Mutating a nanobody against a fibronectin type-III domain of human collagen VII

Target, a fibronectin type-III domain of the human collagen alpha-1(VII) chain: GPELTIQNTTAHSLLVAWRSVPGATGYRVTWRVLSGGPTQQQELGPGQGSVLLRDLEPGTDYEVTVSTLFGRSVGPATSLMARTDAS

Starting binder, a 126-residue nanobody: QVQLVESGGGSVQAGGSLRLSCAASGNTRSLLFMGWFRQAPGKEREGVAALLTSSGKTYYADSVKGRFTVSLDNAKNTVYLQMNSLKPEDTALYYCAAGQAFLSDNLPPVNPGVYWGQGTQVTVSA

Folding the sequences together gives this model.
């Protein structure tokens, strides 16, 4: 899956970035509180290489997964854990 | 604005033990993980062991599992690597690493926003 980086953090957001995957038709981004909770999801187009995850809790650890899409197929995924800033 | 200072490296014969320490200072509350990487001459830097500061969950490279133990003293902001049953192939420069993000499917060798120590040499003779 795509290598992930954190480009910026605030108390309520994470900016996640990756390098475009040749042949991808898009990306599926999921995130959840690392200790547990519901998973949120957003799909992005093939030209997108970053996403701002918003409305997050401060000082909280999240697991973020980016899956590459190839048409209707879900390709390789990569996961990253990150902590939002304290409030 | 985190500084990491390693200590505890040295020379030991195969089968011996060493304990590495890494003290963190500065904005340590931002650290999601603390851990250890190593680089042997002519090889790429590789992850050795790491832990998540909130849960204490640990991660180990397969080559060290069962022999090395990573632990954290929260009061001192110090992460340790207990290395037992050392082998010549463990010879490397060992770096402490810490940061706000961690790749869960592999110990990352380099990632933006990761703080690194200066390294401490471990040499294991046959």
């Amino acid at each position: 899956g795509p290598e992930l980086t954190i480009q910026n953090t605030t108390a309520h957001s994470l900016l996640v970035a990756w390098r475009s995957v040749p042949g991808a038709t898009g990306y599926r981004v999921t995130w959840r509180v690392l200790s547990g909770g519901p998973t949120q999801q957003q799909e992005l187009g093939p030209g997108q290489g970053s996403v701002l995850l918003r409305d997050l809790e401060p000082g909280t650890d999240y697991e973020v997964t980016v899956s590459t899409l190839f048409g209707r197929s879900v390709g390789p995924a990569t996961s990253l854990m990150a902590r939002t800033d304290a409030s | 604005q985190v500084q990491l200072v390693e200590s505890g490296g040295g020379s030991v014969q195969a089968g011996g033990s060493l304990r590495l320490s890494c003290a963190a200072s500065g904005n340590t509350r931002s650290l999601l993980f603390m851990g250890w990487f190593r680089q042997a001459p002519g090889k790429e830097r590789e992850g050795v062991a790491a832990l998540l500061t909130s849960s204490g969950k640990t991660y180990y490279a397969d080559s060290v599992k069962g022999r090395f133990t990573v632990s954290l003293d929260n009061a001192k902001n110090t992460v340790y690597l207990q290395m037992n049953s050392l082998k010549p192939e463990d010879t490397a420069l060992y770096y402490c690493a810490a940061g706000q993000a961690f790749l869960s499917d592999n110990l990352p060798p380099v990632n933006p926003g990761v703080y690194w120590g200066q390294g401490t040499q471990v040499t294991v003779s046959a």

The site comprised target strand residues L4 to I6, T9, D61, E63 and S79 to T84, with loop residues L34 and D85 to S87. All structures and binding effects here were computed, not measured, and may be mistaken. Numbering is sequential along each chain, not an antibody scheme, and residues are the binder's unless marked as the target's.

In the starting model, Q100, F102 and S104 of CDR3 paired backbone to backbone with target R83, M81 and S79. CDR1 and CDR2 gathered around target D61, M81 and R83.

1. The first round combined L32->R, L103->Y and S104->N. L32 in CDR1 had rested against target D61, M81, A82 and R83, L103 against target L80, and S104 along target S79 and M81. With these mutations in place, predicted binding was far weaker than for the starting design. No reliable pose emerged. Arginine beside target R83 may have been repelled, but its effect was not isolated.

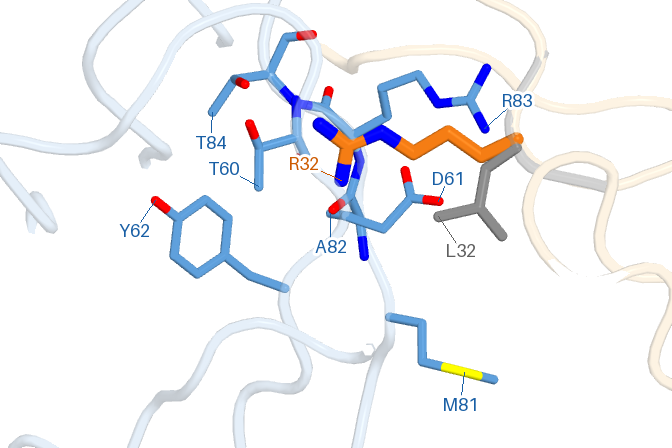
L32->R, with the variant laid onto the earlier pose, near target D61, M81, A82 and R83 (old side chain gray, new orange, target blue). Throughout, dashed lines are the polar contacts of just the one model drawn; the text follows the consensus of the predictions, so the two can differ.

2. L31->E changed a CDR1 residue whose backbone hydrogen-bonded to target R83. As a result, predicted affinity decreased. E31 kept that bond and small contacts appeared elsewhere, but Q100 lost its side-chain bonds to target T9, D85 and the R83 backbone. The glutamate formed no salt bridge, and the disturbance at Q100 probably outweighed the gains.

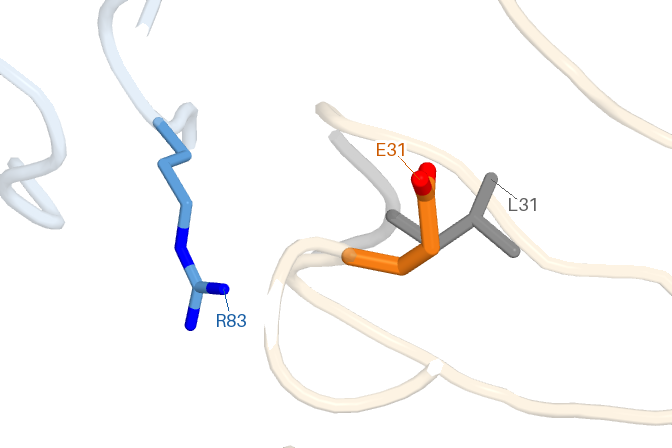
L31->E beside target R83.

3. L31->I was joined by T53->W and Y59->V in CDR2. The L31 backbone and T53 had hydrogen-bonded to target R83, while Y59 grazed target M81. The computation gave much weaker binding than for the starting design. The binder could not be placed with confidence, so crowding by the large tryptophan remained only a guess.

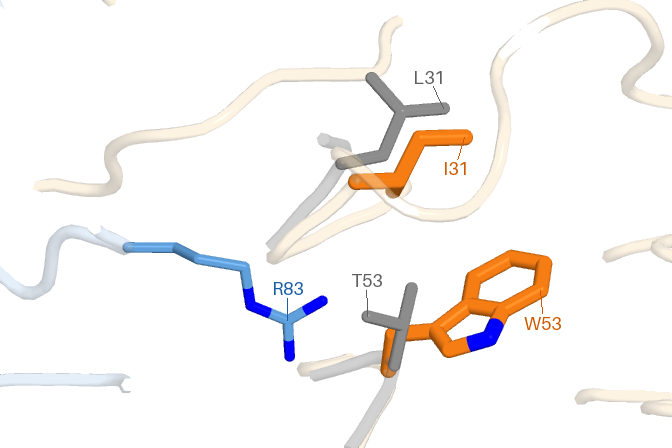
L31->I and T53->W beside target R83.

4. L32->I, L103->I and S104->D revisited the positions of round 1, which covered target D61 and the strand from S79 to R83. The mutations were predicted to make the binder bind far worse. No dependable complex was obtained. Even leucine-to-isoleucine swaps alter packing shape, though their effect could not be separated from the new charge.

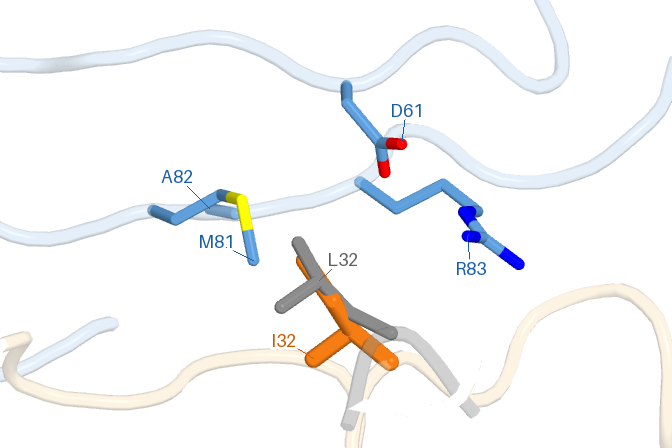
L32->I among target D61, M81, A82 and R83.

5. A101->V enlarged a CDR3 side chain that sat against target I6, L80 and A82. Against the starting design, the prediction was logged as better, and this became the best design so far. V101 packed steadily only on target I6 and N111 gained contact with target T5, while L32 and Q100 lost some contacts. Valine may have filled the hydrophobic space more snugly, although the contacts alone did not explain the gain.

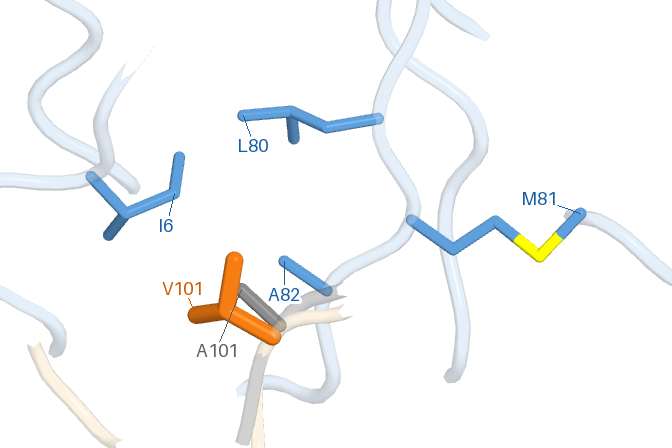
A101->V among target I6, L80, M81 and A82.

6. L32->F, Y59->I and V101->I came together. L32 had touched target D61, M81 and A82, Y59 had brushed target M81, and V101 had met target I6. Carrying these mutations, the binder was severely impaired in modelled binding relative to the best design so far. Its placement was uncertain. Larger side chains at two packed positions may have exceeded the available room.

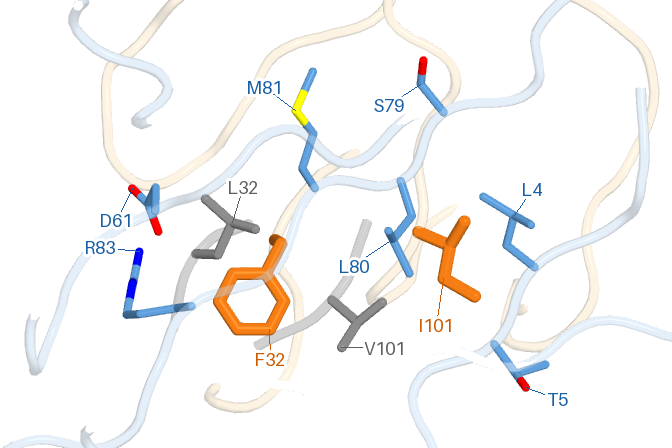
L32->F and V101->I near target L4, T5, D61, L80, M81 and R83.

7. V101->L alone lengthened the side chain facing target I6. With leucine in place, predicted binding was far weaker than for the best design so far. No trustworthy pose was found. Position 101 lay between two residues paired with the target backbone, so extra bulk there could plausibly have pried the strands apart.

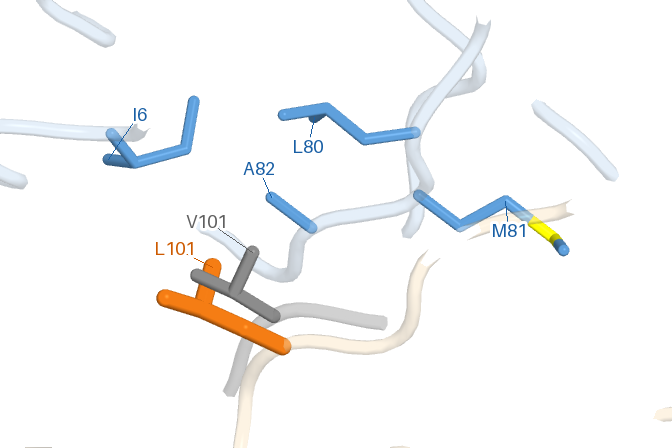
V101->L among target I6, L80, M81 and A82.

8. S104->A, P109->K and N111->Y all fell in CDR3. S104 by then only skimmed target S79 and M81, P109 had no lasting contact, and N111 leaned on target T5. After these mutations, predicted affinity roughly held, and they were not kept. Y111 hydrogen-bonded to the backbone of target I6 and Q100 regained contacts with target T9 and R83, without evident net benefit.

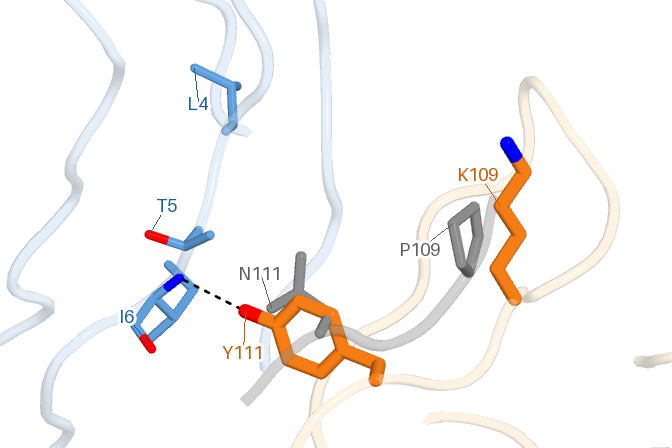
N111->Y and P109->K, with target L4, T5 and I6.

9. Y59->R replaced the CDR2 tyrosine that lightly touched target M81. Computed binding was weaker. R59 touched that methionine just as lightly, and L32 and Q100 recovered contacts, so the interface did not explain the loss. The tyrosine may have helped support the binder's own loops.

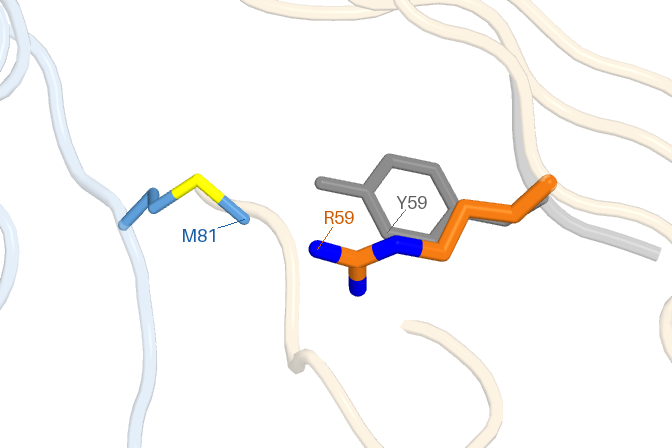
Y59->R beside target M81.

10. L32->M and S54->G were tried with Y59->R. L32 had lain against target D61, M81 and A82, with only glancing contacts from S54 to target D61 and R83 and from Y59 to target M81. The set was predicted to make the binder bind much worse. It yielded no credible pose. The drop exceeded that for Y59->R alone, suggesting a further cost from the flexible methionine, the glycine or both.

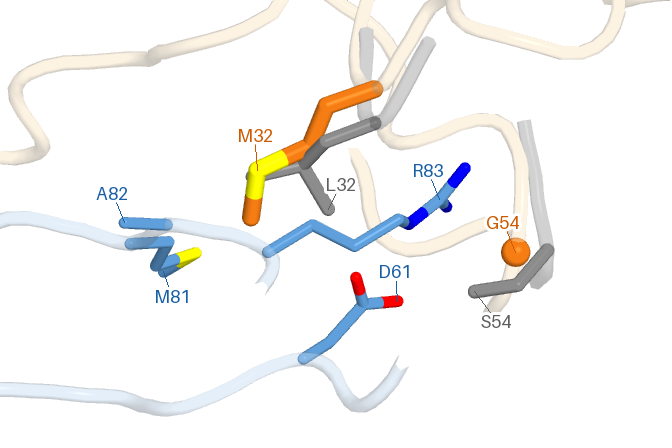
L32->M and S54->G near target D61, M81, A82 and R83.

11. L103->S was combined with S104->A and N111->Y. L103 had packed against target L80, S104 had skimmed target S79 and M81, and N111 had met target T5. Against the best design so far, the prediction read better, and all three were carried forward. S103 only grazed target S79 and L80, and A104 and Y111 made no steady contact, but Q100 regained its bond to target T9 and its packing on target R83. Comparison with round 8 hinted that serine suited position 103, perhaps by letting the loop settle, though that round also included P109->K.

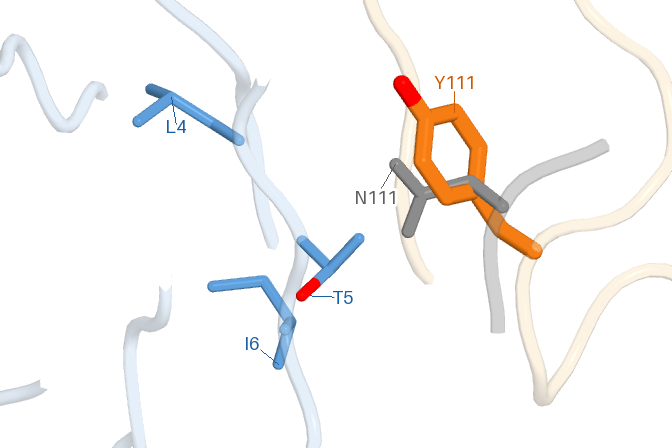
N111->Y, with target L4, T5 and I6.

12. L52->N put an amide in place of the CDR2 leucine lying on target M81. Carrying it, the binder was greatly impaired in predicted binding. No pose could be assigned reliably. The two side chains are similar in size, so the likely cause was loss of hydrophobic cover for the methionine.

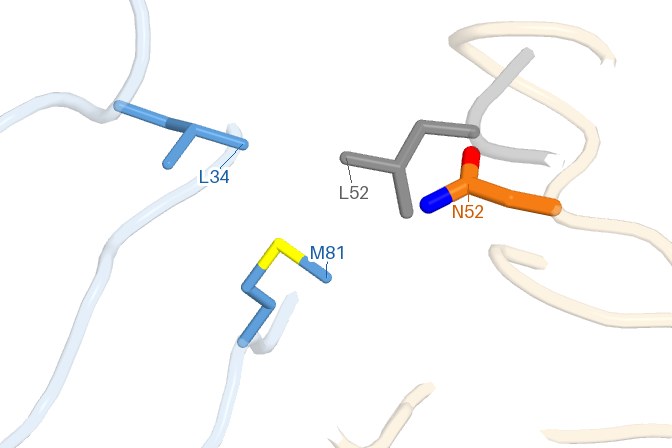
L52->N near target L34 and M81.

13. P112->S altered a CDR3 proline that had initially touched target T5 but no longer had a steady partner. With serine in place, predicted binding was about the same as for the best design so far, and proline stayed. S112 just reached target I6, consistent with a peripheral position.

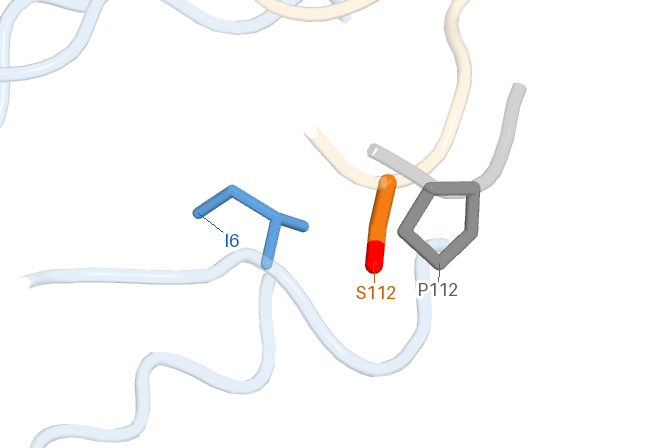
P112->S beside target I6.

14. The next round made L52->Y, S54->D and F102->M. L52 and F102 had both packed against target M81, and S54 had hydrogen-bonded to target D61. As a result of the mutations, computed affinity fell sharply. M102 preserved the backbone pairing and packing, but Y52 left target M81 for target L34 and D61, and T53 lost its bond to target R83. D54 sat close to the likewise negative target D61. Repulsion and poorer cover of the methionine probably outweighed new CDR3 contacts with target S79 and L80.

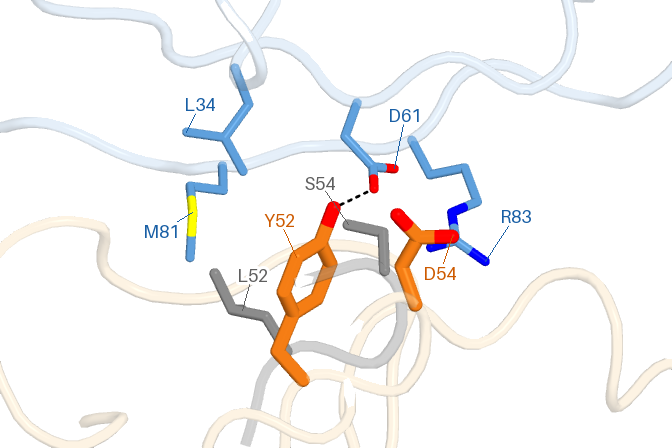
L52->Y and S54->D near target L34, D61, M81 and R83.

15. L52->F, Q100->L and Y111->K were made together. L52 had covered target M81, Q100 had hydrogen-bonded to target T9, R83 and D85, and Y111 had lacked a steady partner. The computation returned far weaker binding. F52 reached target L34 and M81 and K111 remained free, while L100 scarcely met the target. R29, T53 and S54 also lost hydrogen bonds. A leucine side chain cannot reproduce glutamine's polar network, making it the likeliest culprit, though it was not tested alone.

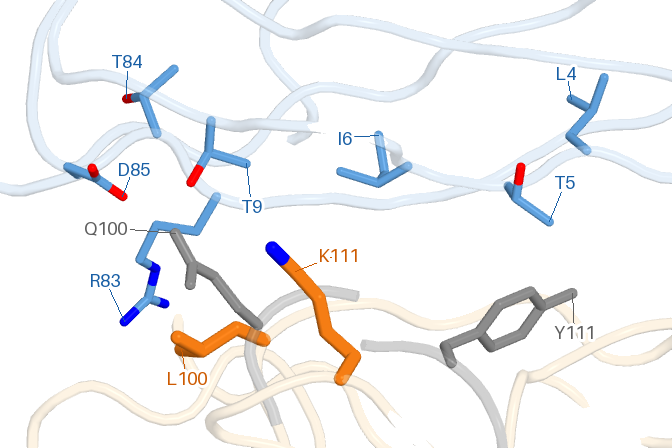
Q100->L and Y111->K, with target T5, I6, T9, R83 and D85.

16. V101->A restored the original residue opposite target I6. The reversion was predicted to make the binder bind worse. A101 touched target I6 and A82, but presumably filled the space less well. Together with rounds 5 and 7, this suggested a narrow size preference centred on valine.

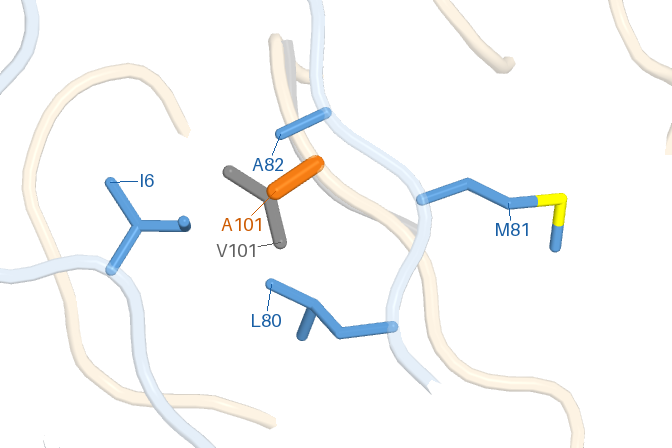
V101->A among target I6, L80, M81 and A82.

17. Y59->V, this time alone, shortened the side chain that brushed target M81. Against the best design so far, the prediction was logged as worse. V59 had no persistent target contact. Since arginine had kept the light contact and also lost ground, the aromatic ring itself may have mattered.

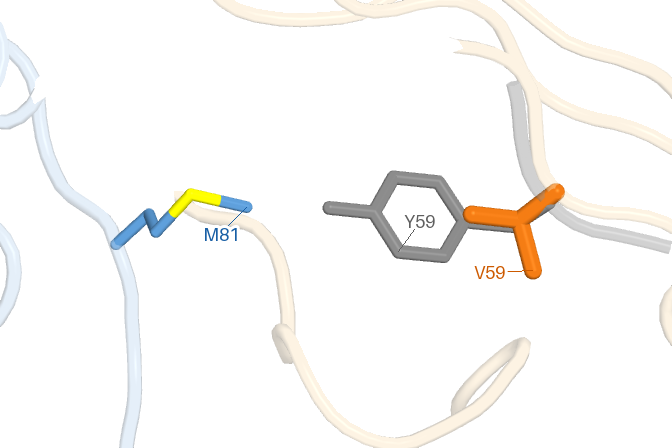
Y59->V, with target M81.

18. T53->V in CDR2 accompanied P109->K and V114->T in CDR3. T53 had hydrogen-bonded to target R83, while the other two had no regular contact. Carrying these mutations, the binder was improved in predicted binding and became the best design so far. None of the new side chains steadily touched the target. Instead, S54 bonded to target R83, S30 bonded to the backbone of target A86, and Y111 settled on target L80, while Q100 stopped packing on target R83. The benefit appeared indirect and could not be assigned to one mutation.

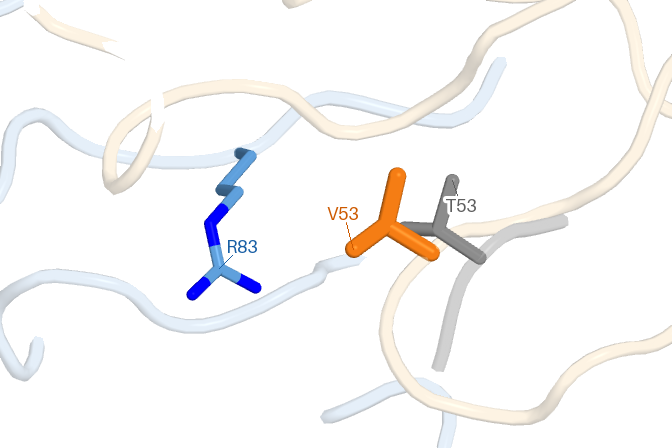
T53->V, with target R83.

19. S30->A removed the CDR1 hydroxyl that bonded to the backbone of target A86. With alanine in place, expected binding was about the same as for the best design so far, and serine was retained. A30 only grazed target R83, and L31 lost its backbone bond to that residue. Neither lost bond seemed essential.

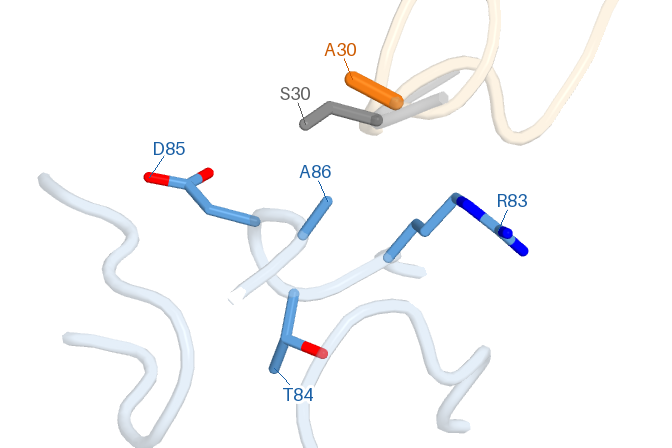
S30->A near target R83, T84, D85 and A86.

The best design overall came from round 18 and carried T53->V, A101->V, L103->S, S104->A, P109->K, N111->Y and V114->T. It was predicted to bind far better than the start, with a confidently modelled interface.

Final sequence: QVQLVESGGGSVQAGGSLRLSCAASGNTRSLLFMGWFRQAPGKEREGVAALLVSSGKTYYADSVKGRFTVSLDNAKNTVYLQMNSLKPEDTALYYCAAGQVFSADNLPKVYPGTYWGQGTQVTVSA

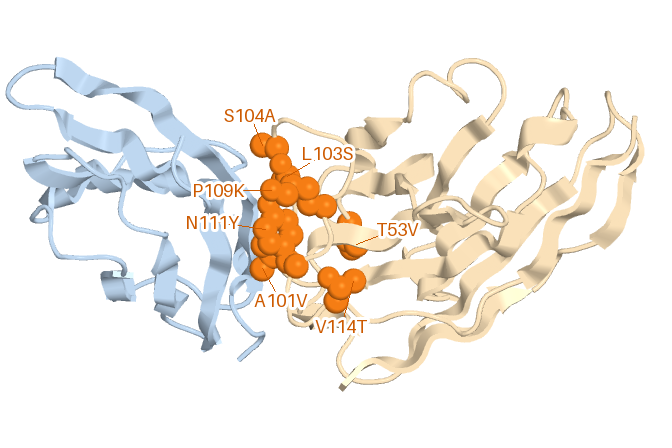
The whole final complex, with the target pale blue, the binder pale orange and side chains that differ from the start as orange spheres.

Overall, the predictions favored a CDR3 paired with the target strand through the backbones of Q100 and F102. They favored glutamine at 100 for hydrogen bonds to target T9, R83 and D85, and valine at 101 against target I6 and L80, where alanine seemed too small and leucine too large. Target M81 was best served by hydrophobic cover from L32, L52 and F102. Serine at 54 bonded to target D61 and R83, and the CDR1 backbone also held that arginine. Tyrosine was preferred at 59 despite its slight contact, whereas positions 30, 104, 109, 111 and 112 tolerated change.

The predictions argued against asparagine at 52 and glutamate at 31. On the less certain evidence of combined mutations, they also argued against replacing L32, making position 100 hydrophobic, or placing an acid at 54 beside target D61.